Substitutions in a minibinder against Tissierella Prp

A valine on the face of a helix sits amid a largely nonpolar site on the target, the ribosomal processing cysteine protease Prp from Tissierella. A 94-residue helical minibinder lies across this site. All complexes here are computer models, and the binding outcomes are predictions drawn from them, not measurements.

Target sequence: MIKIKLFSDSLGNIKSYDIKGHANFAPFGEDIVCAAISVLSQTTLMGLVEVLQLQRNEIFYKIDEDTGYLNVELKNVKNERVLEKTQILLQTFKLGIESIRENYPGNVKIEYRRCDR

Starting binder: GKKKSKREKAKELAKELMDLMVEFVEAAENGEDAKDFEKFVKSSKFLKVLKDLLDTFKYDKDNPDDDDDADAVAAFIKDLSAMFQERLGRRLRQ

A model of the two together, with the target as the first chain:
């Protein structure tokens, strides 16, 4: 079971995501679900850092490969156009993990949380 | 090529997903309306490529060659993790 949390503000902007439970190799179908989520989640982070060039004060992330944990948080993104561009990546990520869940409902749990900011 | 391994096919599909996500950002930077991004993503081949990736290692009960498939998935996941960590490490340290 891979657990994904999406944190959105009152405007619907995704501000953070975390992923738990895709540590190391799982047997059979769980392996490929983990790989697909890893592609989406790490590509999203790469897009935020490399393509949108978010600065160190605009993004936080933590990766723990031993536990299969990834957390990414937007911080202090003040430029509204930059924030809109982050949503291209983050909303695409959401669509992707929802598609995976639709095909593998027993392997993926998505929690939709509200952040205060 | 005719004899691509499951591992090689998965790597190509993963790269295609990465390229598509970058293209979505580049389209937004070139003035495309972000308000229609969901329709744009759904009209692209993004979800199809994602499904093809999921299907690449699907267990085939009629051909249970578990060792080959499991080894291929494991190798793919290692390749993917190494590639992302190398790129992220280089970019964030700058």

That valine is the target's Val39. Each candidate is built on and compared with the template, the best design so far. Substituted residues always belong to the binder, and the residues they contact belong to the target.

In the event of Leu53 to Val, affinity for the target will probably increase. On the binder's third helix, leucine touches Ala36; valine keeps that contact and adds Val39. The shorter side chain may let the helices sit closer, though contacts elsewhere are both gained and lost. This candidate becomes the template.

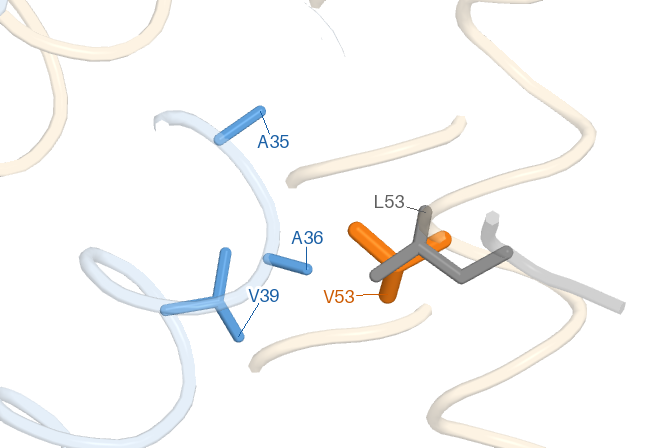
Leu53 to Val near the target's Ala35, Ala36 and Val39, with the old side chain gray, the new one orange and target residues blue. Dashes in these pictures mark polar contacts in a single prediction; the text counts only contacts that most of the models share.

Versus the template, Leu88 to Phe is predicted to bind far worse. Leucine on the fourth helix nestles among Leu45, Met46, Val49 and Tyr61, while the variant has no reliable modeled placement. A rigid ring is probably too large for this hollow.

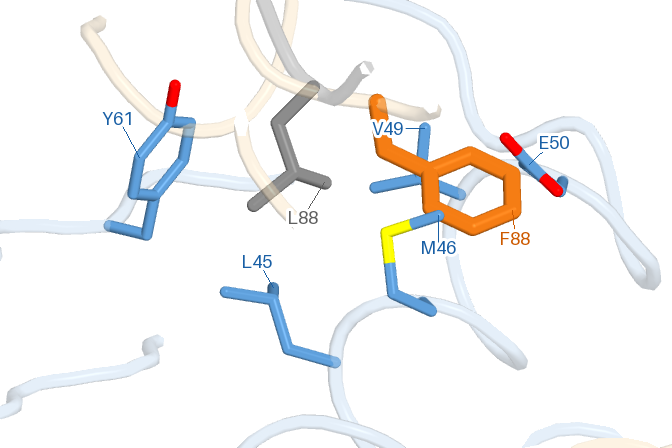
Leu88 to Phe, overlaid on the earlier pose, near the target's Leu45, Met46, Val49 and Tyr61.

The set Ala14 to Val, Phe24 to Glu and Glu38 to Phe is computed to fall far below the template. In the first two helices, Ala14 grazes Val39 and Thr43, Phe24 rests on Thr92, and Glu38 lies against Leu95. The candidate finds no convincing pose. Burying a charge at 24 could be costly, but the substitutions cannot be separated.

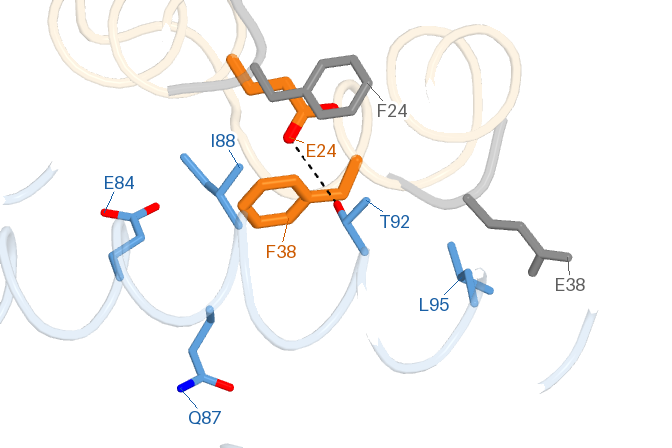
Phe24 to Glu and Glu38 to Phe near the target's Ile88, Thr92 and Leu95.

If Leu50 to Tyr is introduced, the target is expected to find the binder a much looser partner. Leucine on the third helix fits against Leu40, Gly96 and Ile100; with tyrosine, the binder's position becomes uncertain. The space over the glycine may be too tight and too nonpolar for a hydroxyl-bearing ring.

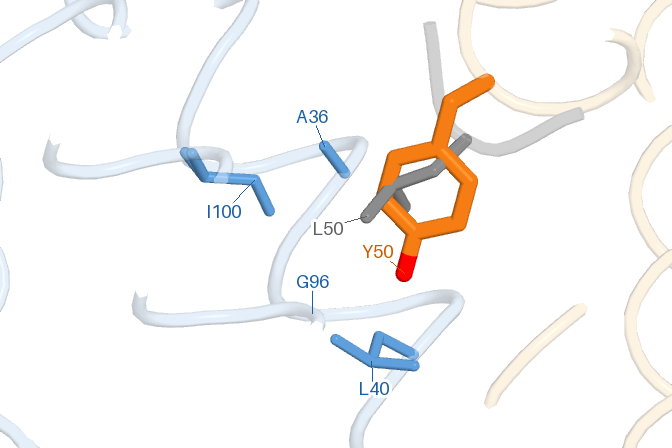
Leu50 to Tyr, overlaid on the earlier pose, near the target's Leu40, Gly96 and Ile100.

With Phe76 to Val, Leu80 to Glu and Leu88 to Phe in place, modeled binding is far poorer than the template's. Phe76 covers Ala35 and Val39, and Leu80 meets Ser38, Val39 and Gln42. No dependable pose emerges. Leu88 to Phe has this effect alone, so little can be learned about its companions.

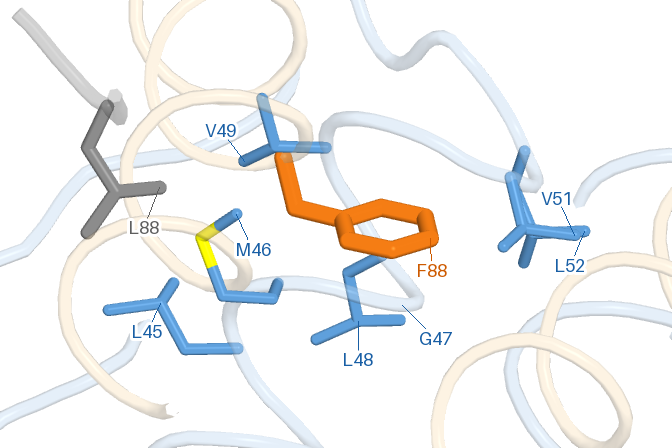
Leu88 to Phe, overlaid on the earlier pose, near the target's Leu45, Met46 and Val49.

For the Val73 to Lys variant, the prediction is much weaker binding. Valine on the fourth helix lies against Asp31. A lysine might seem a natural partner for that acid, yet the candidate does not dock convincingly. The contacts do not explain why, though the spot may need a compact side chain.

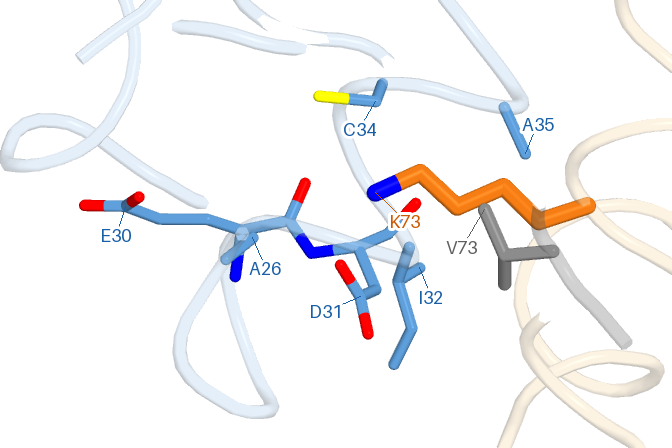
Val73 to Lys, overlaid on the earlier pose, near the target's Asp31, Ile32 and Ala35.

In the event of Ile77 to Asp, affinity will probably decrease. On the fourth helix, isoleucine's packing against Cys34 and Ala35 gives way to a hydrogen bond with Ser38, and the binder's Phe46 loses Gly96. The bond likely fails to repay the lost packing and the cost of drawing a charge out of water.

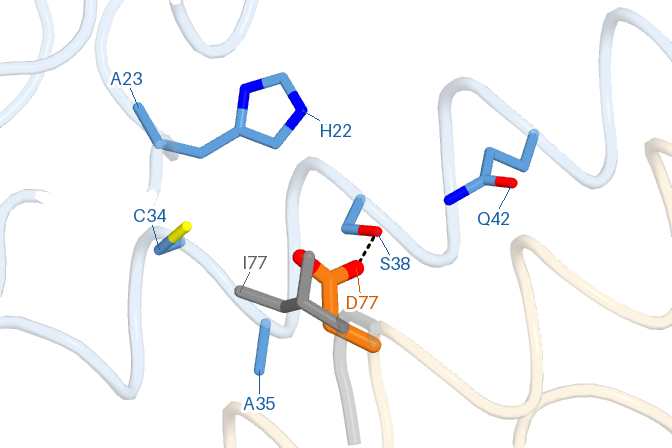
Ile77 to Asp near the target's Cys34, Ala35 and Ser38.

Versus the template, Leu80 to Ser is predicted to bind far worse. Leucine spans Ser38, Val39 and Gln42 from the fourth helix, and the serine variant has no trustworthy pose. Together with the earlier glutamate, this suggests that Val39 needs nonpolar cover here.

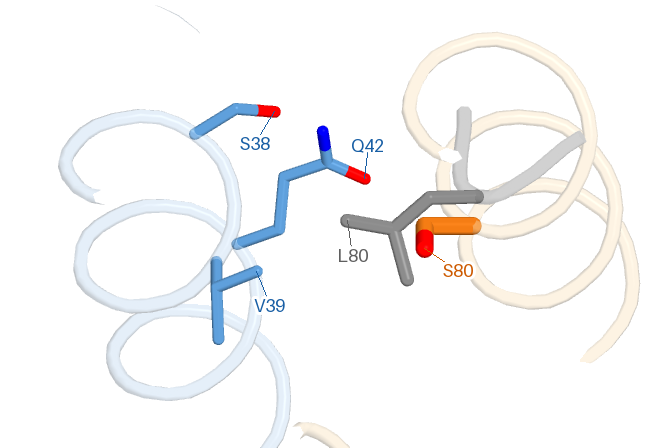
Leu80 to Ser near the target's Ser38, Val39 and Gln42.

The set Ala28 to Val, Ala70 to Leu and Leu92 to Ser is computed to underperform the template badly. Ala28 touches Ile88, and Ala70, in a loop, brushes Asp31. Leu92, ending the fourth helix, lies on Val49, Ile59 and Tyr61, with a backbone hydrogen bond to Arg56. The candidate's placement is unresolved; either crowding at the alanines or loss of the leucine could be responsible.

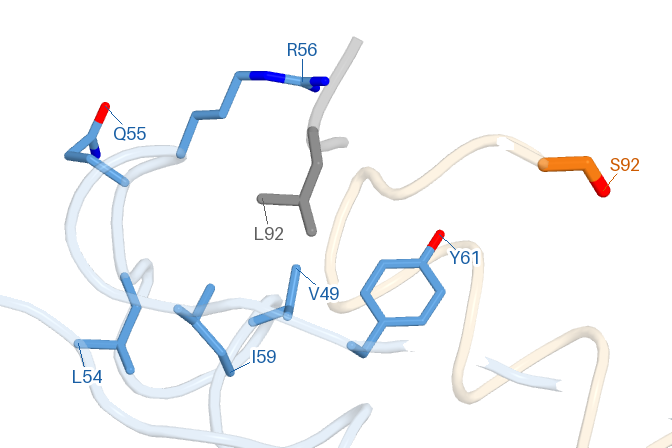
Leu92 to Ser, overlaid on the earlier pose, near the target's Val49, Arg56, Ile59 and Tyr61.

If Ser81 to Thr is introduced, the target is expected to find the binder a tighter partner. Both residues hydrogen-bond to Gln42 and touch Glu65 from the fourth helix, so the contacts leave the gain unexplained. Threonine's methyl may steady the hydroxyl or fill a small gap. This candidate is the new template.

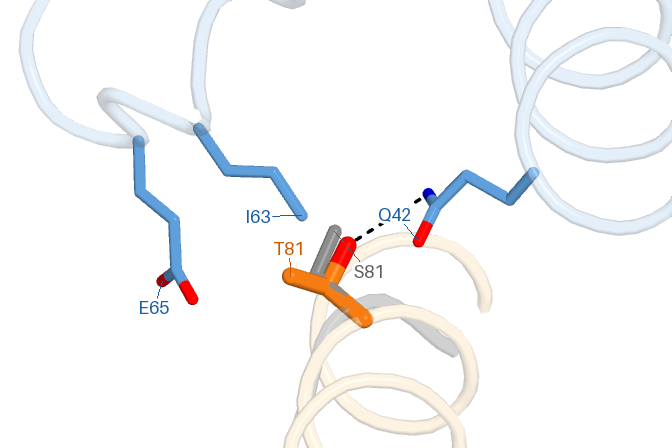
Ser81 to Thr near the target's Gln42, Ile63 and Glu65.

With Leu47 to Phe, Leu54 to Met and Asp71 to Gly in place, modeled binding is better than the template's. On the third helix, Phe47 settles on Leu95 and Ser99, which leucine only skims. Met54 keeps Ile32, Ala36 and Tyr104 but drops Val33, and loop position 71 makes no lasting contact either way. Nearby contacts also shuffle, especially around Ala35. The ring's fuller packing may help, but no substitution is isolated. All three enter the template.

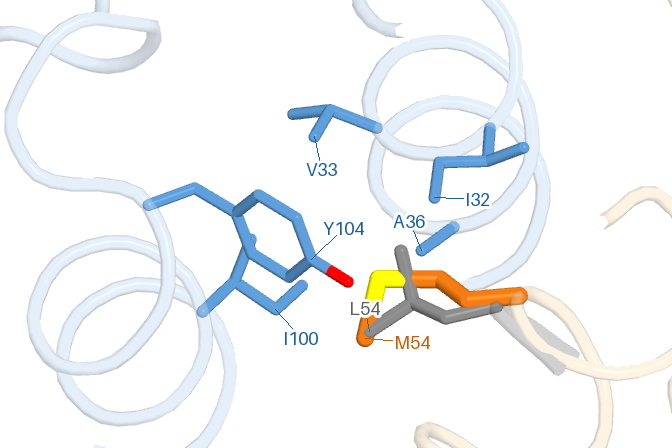
Leu54 to Met near the target's Ile32, Val33, Ala36 and Tyr104.

For the variant with Phe47 to Ala, Gln85 to Asp and Leu92 to Arg, the prediction is much weaker binding. Ala47 loses Leu95 and hardly reaches Ser99. Gln85 lies on Ile63, whereas aspartate puts a negative charge near Glu65. Arg92 abandons Val49, Ile59 and Tyr61. Lost packing and repulsion probably outweigh the contacts gained elsewhere, in unknown shares.

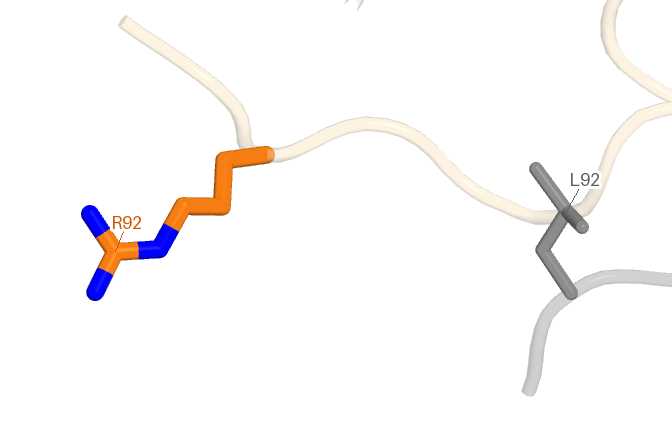
Leu92 to Arg, with the old binder overlaid on the new pose and no target residue near enough to draw.

In the event of Arg93 to Gly, affinity will probably stay about the same. Arginine in the binder's tail only grazes Arg56. Glycine forms a backbone hydrogen bond to it, while the binder's Leu80 loses Gln42. The side chain seems dispensable, and the template keeps Arg93.

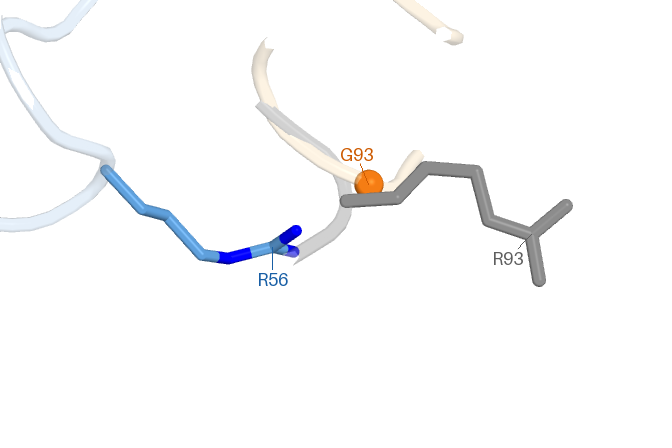
Arg93 to Gly near the target's Arg56.

Versus the template, Met21 to Leu is predicted to bind about equally well. On the first helix, leucine retains Thr43 and Leu89 but gives up Thr44. A nonpolar side chain of similar size appears sufficient. Met21 stays.

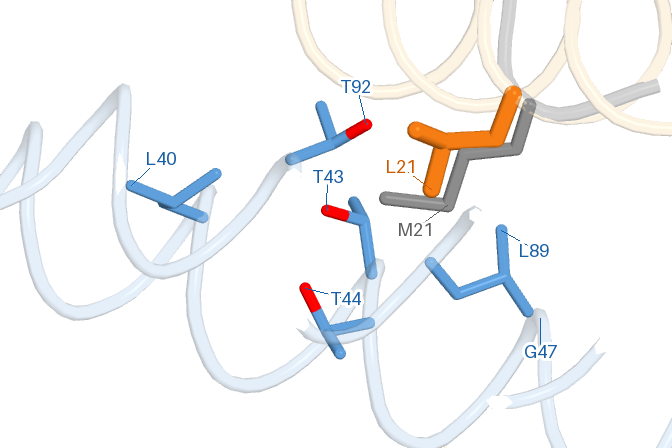
Met21 to Leu near the target's Thr43, Thr44 and Leu89.

The substitution Val53 to Tyr is computed to fall far short of the template. Valine now touches Ala35; tyrosine also reaches Ala36 and Val39 and hydrogen-bonds to the Ala35 backbone. However, the binder's Leu17 loses Thr43, its Val73 loses Ala35 and its Phe76 loses Val39. The ring probably wedges its neighbors away, consistent with valine's earlier advantage over leucine.

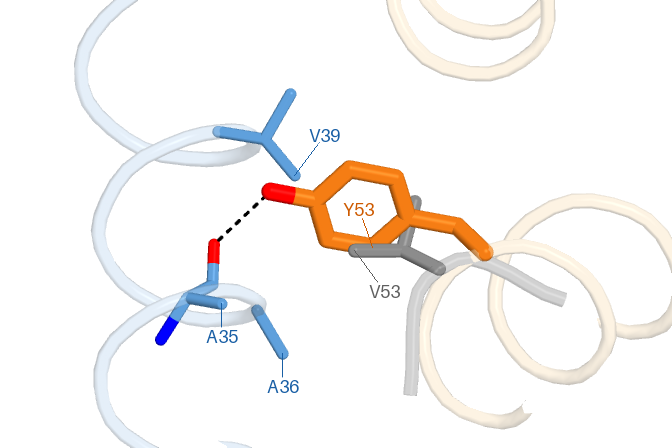
Val53 to Tyr near the target's Ala35, Ala36 and Val39.

If Leu17 to Ile, Leu50 to Gln and Lys58 to Ile are introduced, the target is expected to find the binder a much looser partner. Leu17 meets Val39, Leu40 and Thr43, Leu50 meets Leu40 and Gly96, and the loop residue Lys58 touches Ile32. The model cannot place this candidate with confidence. A buried amide at 50 is a plausible cause, though untested alone.

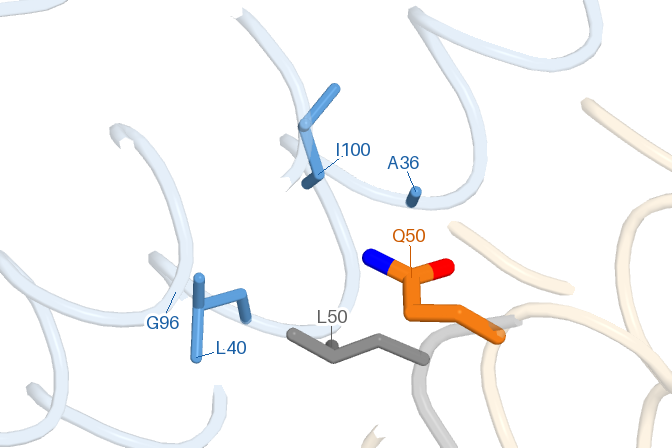
Leu50 to Gln, overlaid on the earlier pose, near the target's Leu40, Gly96 and Ile100.

With Met54 to Ile in place, modeled binding roughly matches the template's. Isoleucine keeps Ile32, Ala36 and Tyr104, and the binder's Phe57 regains Ile32. This patch seems to accept differently shaped nonpolar side chains. Met54 is retained.

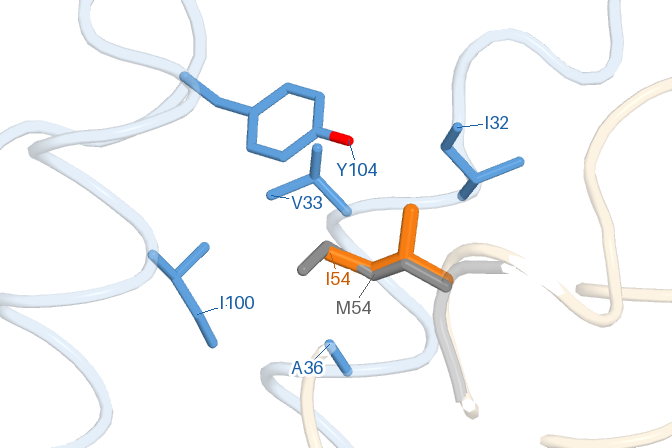
Met54 to Ile near the target's Ile32, Ala36 and Tyr104.

For the variant with Ala34 to Leu and Phe84 to Tyr, the prediction is stronger binding. In a loop, Leu34 just reaches Ile88, where alanine has no stable contact. On the fourth helix, Tyr84 preserves the ring's packing on Gln42, Thr43 and Met46 and adds a hydrogen bond to Thr43. The binder's Met18 also gains Gly47. A bond added without sacrificing packing may explain the result, though the substitutions are only tried together. Both are kept.

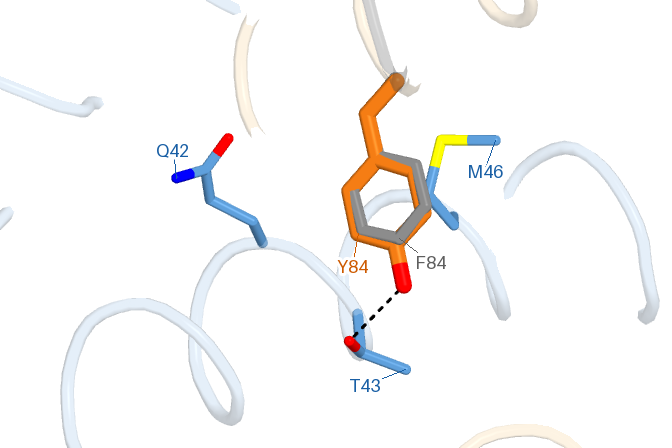
Phe84 to Tyr near the target's Gln42, Thr43 and Met46.

This candidate is the best overall, with a confidently modeled interface and far better predicted binding than the start. It carries Leu34, Phe47, Val53, Met54, Gly71, Thr81 and Tyr84.

Final binder: GKKKSKREKAKELAKELMDLMVEFVEAAENGEDLKDFEKFVKSSKFFKVLKDVMDTFKYDKDNPDDDDDAGAVAAFIKDLTAMYQERLGRRLRQ

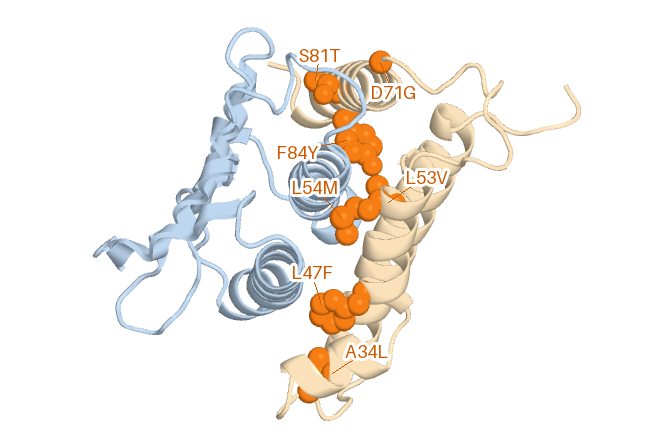
The final complex, with the target pale blue, the binder pale orange and side chains differing from the start as orange spheres.

The predictions favor close-fitting nonpolar cover along the target's helices. The binder's Leu50 sits over Leu40 and Gly96, its Leu80 over Val39, and its Leu88 among Leu45, Met46, Val49 and Tyr61. Around the target's Ala35, they favor valine at binder positions 53 and 73, and isoleucine at 77 beside Cys34. Positions 21 and 54 tolerate similar nonpolar replacements. Phe47 on the target's Leu95 and Leu92 on its Val49, Ile59 and Tyr61 also look useful, though that evidence comes from combined substitutions.

Polar groups appear to suit places where packing survives, as with the binder's Thr81 at Gln42 and Tyr84 at Thr43. The final model also pairs the binder's Glu29 with Lys85 and its Arg87 with Glu50. The predictions disfavor aromatic rings at 50, 53 and 88, charges at 73 and 77, polar side chains at 80, and possibly an acid near the target's Glu65.